Scientist: The target is a CHRD domain-containing protein: MTPMRVTLPVIALLALAGCGGADGVTAPTRAQGERFSATLIGASVVPANASGSTGSISFQAASDSTLAFSLSVSNMSGITQAHLHTAAAGVNGATLVWLLPVNGTAAQPASVELSGVIAIGDVDPTWVRGTPRLAMDSVKTLLRAGRLYVDVHSSTFVNGEIRGQVAKLP

The starting nanobody, numbered sequentially along its chain, is: EVQLQASGGGLVQAGGSLRLSCAASRSVYLFINAGWYRQAPGKQRELVASISFDGSTNYPDSVKGRFAISRDNAENTVYLQMNSLKPEDTAVYYCNTRDIFGKDFWGQGTQVTVSS

Colleague: All structures and binding effects here are computed rather than measured, so they may be mistaken.

Scientist: The binder's Arg26 makes a backbone hydrogen bond with target Asp122, and its Ile100 rests against target Leu114. Tighter or looser binding after R26T/I100A?

Colleague: Looser, by prediction, so the starting design remains the reference. No reliable binding pose emerges. Alanine probably gives up nonpolar contact, though either swap could be responsible.

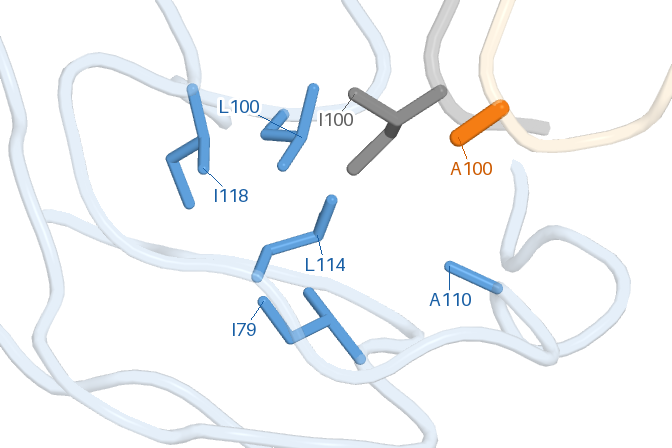
I100A near target Ile79, Leu114 and Ile118, with the old side chain gray, the new one orange and target residues blue. Only one of the repeated predictions is pictured each time, with dashes for its possible hydrogen bonds; the text follows the consensus of the predictions, so the two can differ.

Scientist: In the binder's CDR1 loop, Ser27 grazes target Asp122, Asp124 and Trp127, Leu30 has no stable contact, and Ile32 brushes target Val117 and Ile118. What does S27T/L30D/I32L do to binding?

Colleague: It impairs predicted binding, and the mutant's placement is uncertain. A charged aspartate may be costly beside this largely nonpolar surface.

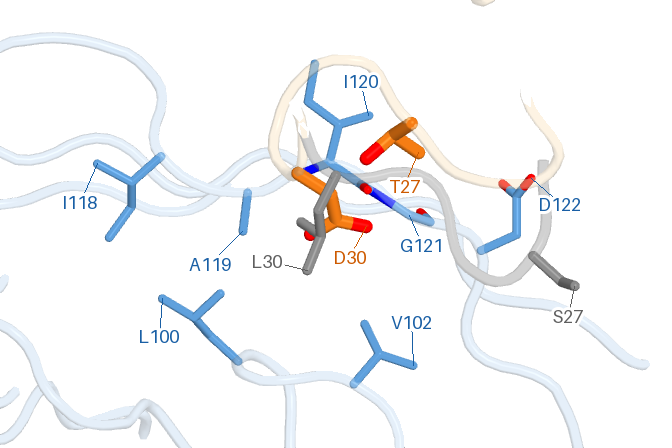
L30D and S27T, with target Ile118, Ile120 and Asp122.

Scientist: Would you expect R26I/L30F/I32K to help? It changes the binder's backbone partner for target Asp122, along with the loosely placed Leu30 and Ile32.

Colleague: No, it should hinder engagement. The new contacts are unresolved. One possibility is that branched isoleucine at 26 disturbs the loop's shape.

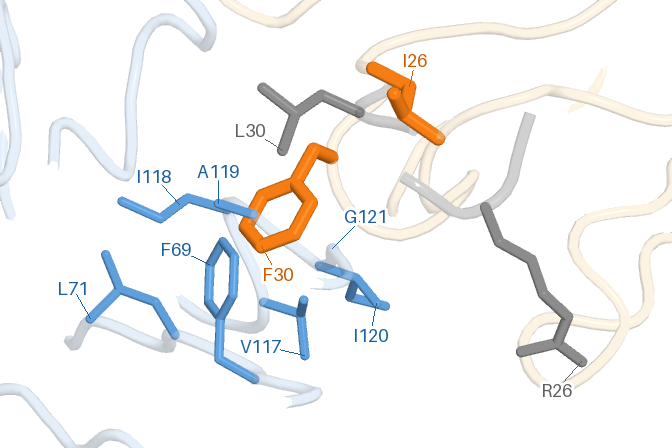
L30F and R26I, with target Phe69, Val117, Ile118 and Ile120.

Scientist: Binder Tyr29 only skims target Ile120 and Gly121. Tighter or looser after Y29L/L30W/I100Y, which also replaces the unengaged Leu30 and the isoleucine against target Leu114?

Colleague: Looser in the prediction, with no dependable pose. Two new aromatic rings may be hard to accommodate.

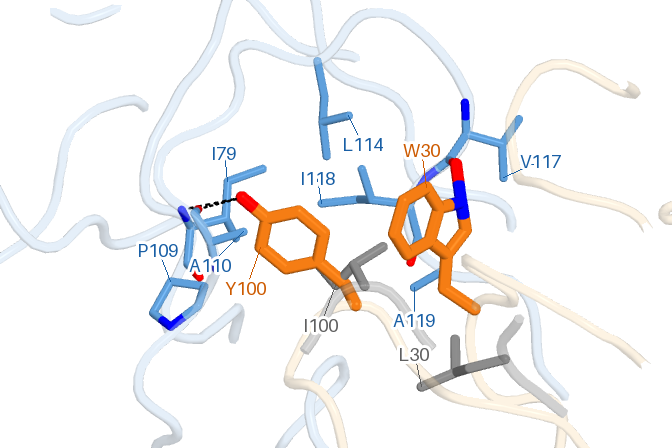
I100Y and L30W, with target Ile79, Leu114 and Ile118.

Scientist: Explain what F53L/I100Y does. Binder Phe53, in CDR2, has no lasting contact, while Ile100, in CDR3, meets target Leu114.

Colleague: It weakens modelled binding and leaves the pose unclear. Both mutants with tyrosine at 100 fall behind, hinting that its ring fits poorly, but neither isolates that swap.

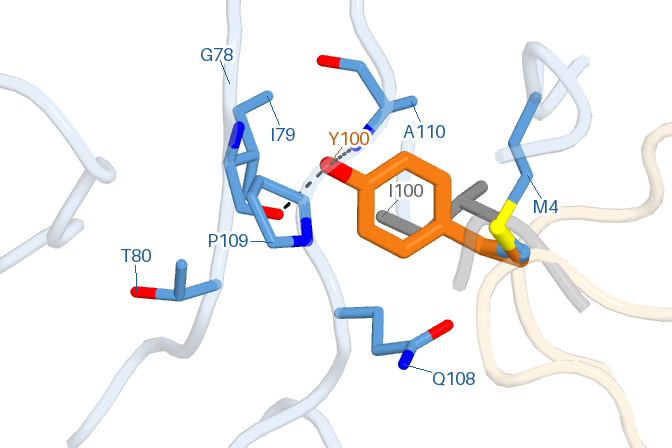
I100Y near target Ile79, Thr80, Pro109 and Ala110.

Scientist: Binder Phe101 nestles against target Thr80, Leu100, Pro101 and Ala107, whereas Ser27 and Phe53 make little or no contact. Should S27R/F53I/F101D help?

Colleague: No, it is expected to hurt, and no convincing complex forms. The likeliest cost is aspartate, which favors water, replacing a ring in a mostly nonpolar patch.

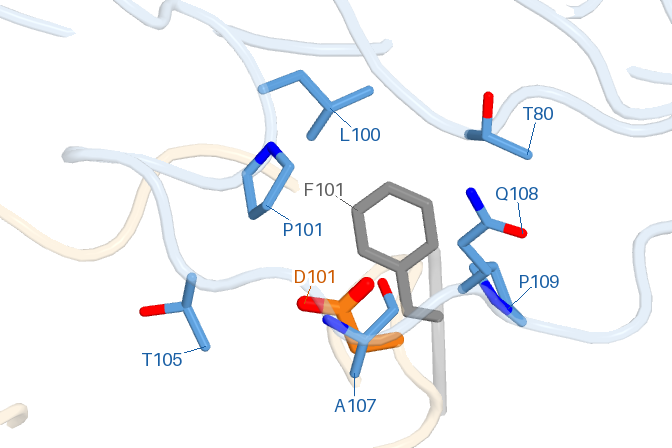
F101D near target Thr80, Leu100, Pro101 and Ala107.

Scientist: S27G/L30V/F101M replaces that same ring with something nonpolar, and changes the binder's scarcely engaged Ser27 and Leu30. Tighter or looser?

Colleague: Predicted to be looser, without a settled pose. Methionine may be a poor substitute for a flat ring, and glycine may make CDR1 too flexible.

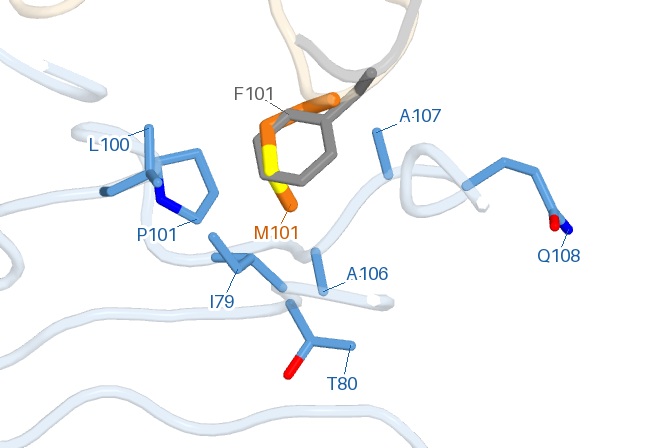
F101M near target Thr80, Leu100, Pro101 and Ala107.

Scientist: What does R26N/Y29E do? The binder's arginine bonds through its backbone to target Asp122, and its tyrosine grazes target Ile120 and Gly121.

Colleague: It impairs computed binding, so the reference is still the starting design. The contacts are uncertain, but removing a positive charge and adding a negative one near target Asp122 could be unfavorable.

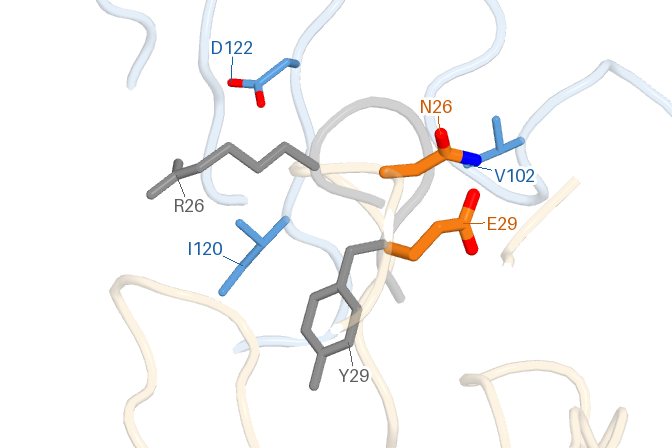
R26N and Y29E, with target Val102, Ile120 and Asp122.

Scientist: Would you expect Y29N/L30R/K103W to help? Binder Tyr29 has only that glancing contact, and neither Leu30 nor Lys103 holds the target.

Colleague: Yes, it should help greatly, and this mutant becomes the reference. The binder shifts. Its Asn29 lies against target Leu100 and Pro101 and hydrogen-bonds to the backbone of target Val102. Its Arg30 bonds to the backbones of target Ser115 and Val117, and meets target Ile118 through both packing and a backbone hydrogen bond. Binder Trp103 finds no steady partner.

Elsewhere, binder Ser27 bonds to the backbone of target Asp122, and binder Val28 leaves target Val102 to pack and pair backbones with target Ile120. Binder Phe101 loses target Ala107. CDR1 seems to align along a target strand, which could explain the gain, though no single swap can take the credit.

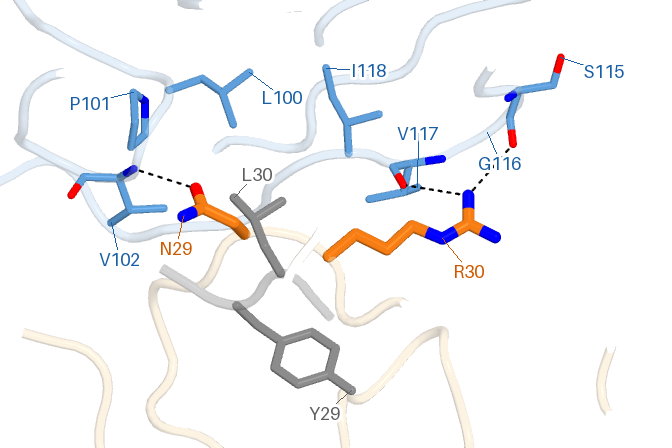
Y29N and L30R, with target Leu100, Pro101, Val102, Ser115, Val117 and Ile118.

Scientist: Tighter or looser after R30L/A34M? It removes the binder arginine bonded to target Ser115, Val117 and Ile118, and an alanine with no regular contact.

Colleague: Tighter, as modelled, making this the reference. In a shifted pose, the restored Leu30 keeps the backbone bond to target Ile118 and packs against target Leu8 and Ile118. Binder Phe101 regains target Ala107, while binder Phe53 loses a contact it had acquired with target Leu114. Arginine's extra bonds appear dispensable. Binder Met34 makes no stable contact, so any contribution from it is probably indirect.

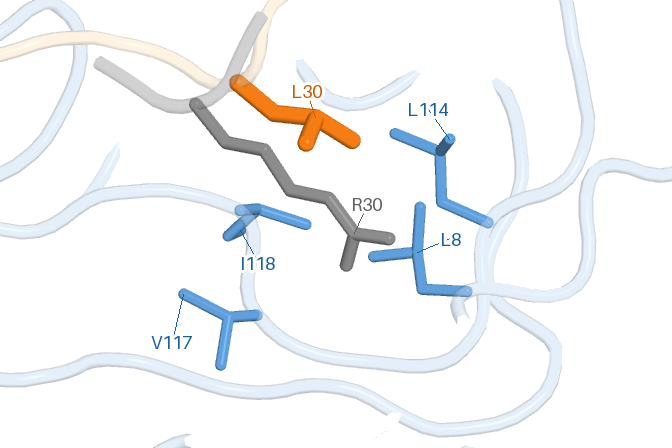
R30L near target Leu8, Leu114, Val117 and Ile118.

Scientist: Binder Val28 now pairs backbones with target Ile120, Phe53 is free, and Ile100 touches target Leu100, Ala110 and Leu114. Explain what V28F/F53W/I100L does.

Colleague: It severely impairs predicted binding, leaving no trustworthy pose. A bulky ring at 28 might disrupt the strand pairing, although the other swaps could contribute.

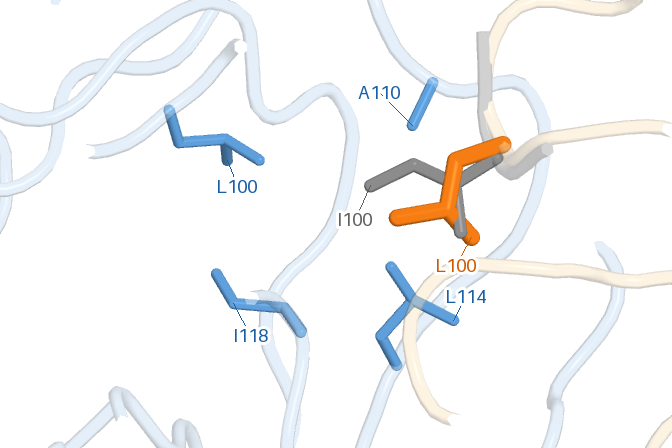
I100L near target Leu100, Ala110, Leu114 and Ile118.

Scientist: Should L30Y/F53L help? Binder Leu30 sits against target Leu8 and Ile118, and Phe53 remains unengaged.

Colleague: No, it should hinder engagement considerably. The pose moves, with binder Tyr30 keeping the backbone bond and packing against target Val117 and Ile118, but no longer Leu8. The ring may fit less well, though these contacts hardly explain so large a drop.

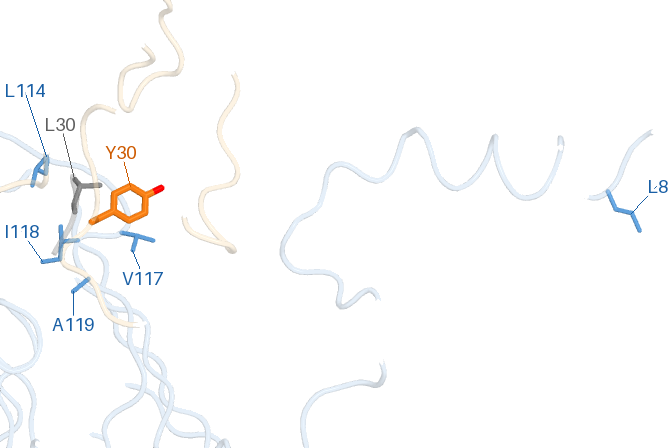
L30Y near target Leu8, Val117 and Ile118.

Scientist: In the reference, Arg26 forms a salt bridge with target Asp122, Ile32 brushes target Val112, and Phe101 covers target Thr80, Leu100, Pro101, Ala107 and Ala110. Tighter or looser after R26Q/I32D/F101I?

Colleague: Much looser, the prediction says, and the binder cannot be placed reliably. Neutral glutamine cannot keep the salt bridge, and isoleucine probably covers less of the ring's patch.

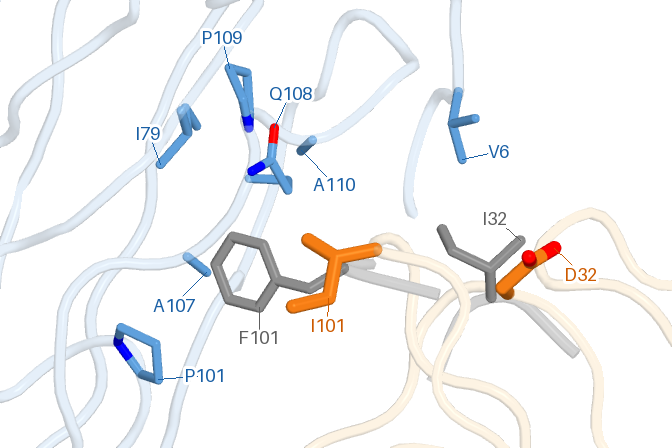
F101I and I32D, with target Ile79, Pro101, Ala107 and Ala110.

Scientist: What does S27Y/L30G/F53N do? Binder Ser27 bonds to the backbone of target Asp122 and touches target Trp127. Binder Leu30 meets target Leu8 and Ile118, while Phe53 has no partner.

Colleague: It sharply weakens computed binding. The binder shifts, and its Tyr27 lies against target Val102 and Trp127 without serine's hydrogen bond. Its Gly30 retains only the backbone bond, and its Phe101 trades target Pro101 for Gln108. Binder Asn53 bonds to the backbone of target Ser115 and binder Asn76 reaches target Ile120, but these gains apparently cannot offset the losses.

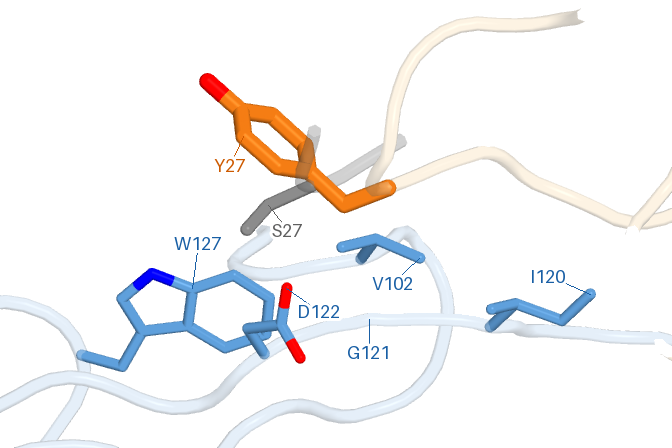
S27Y near target Val102, Asp122 and Trp127.

Scientist: Would S27E/L30F/F101Y help? It replaces the same serine and leucine, plus the binder's ring over target Leu100 and Pro101.

Colleague: No, engagement should suffer greatly, and no clear pose emerges. Glutamate may repel target Asp122, while the larger side chains at 30 and 101 may crowd the interface.

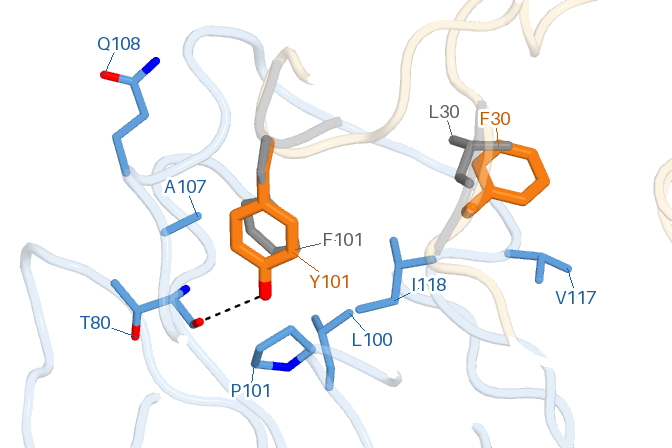
F101Y and L30F, with target Thr80, Leu100, Pro101 and Ile118.

Scientist: Binder Ile100 contacts target Leu100, Ala110 and Leu114, while binder Asn33 and Gly102 have no consistent partners. Tighter or looser after N33S/I100M/G102N?

Colleague: Predicted to be tighter, so this becomes the reference. The pose adjusts, and binder Met100 reaches target Ile79, Leu100, Leu114 and Ile118. Binder Leu30 and Phe53 also gain target Leu114. The new Asn102 just grazes target Ser111, and Ser33 stays unengaged. Flexible methionine plausibly fills this nonpolar cluster better, though its effect cannot be separated from the other swaps.

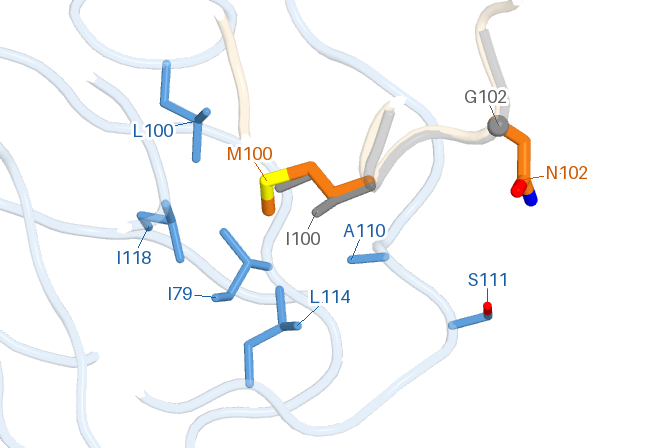
I100M and G102N, with target Ile79, Leu100, Ser111, Leu114 and Ile118.

Scientist: Explain what R26L/V28M/F101M does. Binder Arg26 forms the salt bridge to target Asp122, Val28 packs and pairs with target Ile120, and Phe101 covers target Thr80, Leu100, Pro101 and Ala107.

Colleague: It greatly impairs predicted binding, so the reference stands. The new contacts are unresolved, but losing the charge and the ring while lengthening residue 28 probably unsettles both loops.

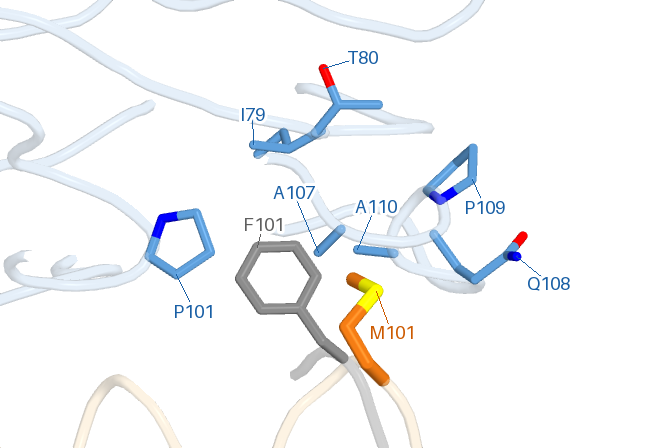
F101M near target Ile79, Thr80, Pro101 and Ala107.

Scientist: Which design comes out best overall?

Colleague: The one carrying Y29N/N33S/A34M/I100M/G102N/K103W, which has a confidently modelled interface and is predicted to bind far better than the start: EVQLQASGGGLVQAGGSLRLSCAASRSVNLFISMGWYRQAPGKQRELVASISFDGSTNYPDSVKGRFAISRDNAENTVYLQMNSLKPEDTAVYYCNTRDMFNWDFWGQGTQVTVSS

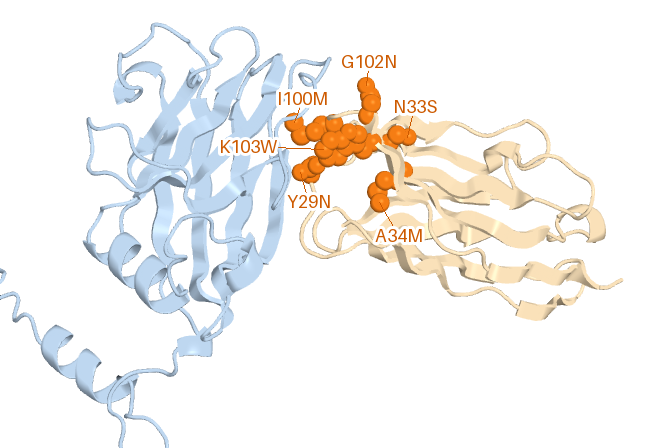
The final complex, with the target pale blue, the binder pale orange and side chains that differ from the start as orange spheres.

Scientist: So what does this target want from a binder?

Colleague: The predictions favor a CDR1 whose backbone pairs with target Ile120 and Ile118, with aliphatic Val28 and Leu30 supplying the packing. Around them, they favor positive Arg26 and small, polar Ser27 facing target Asp122, and Asn29 bonding to the backbone of target Val102.

In CDR3, they favor flexible, nonpolar Met100 in the cluster around target Leu114, which binder Phe53 also touches. Aromatic Phe101 covers target Pro101 and Ala107, joined in the final design by binder Trp103.

They disfavor mutants that lose Arg26 or Phe101, enlarge 27 or 28, put rings at 30 or 100, or add acidic residues to CDR1. Because the swaps always come in groups, each of these preferences remains an inference.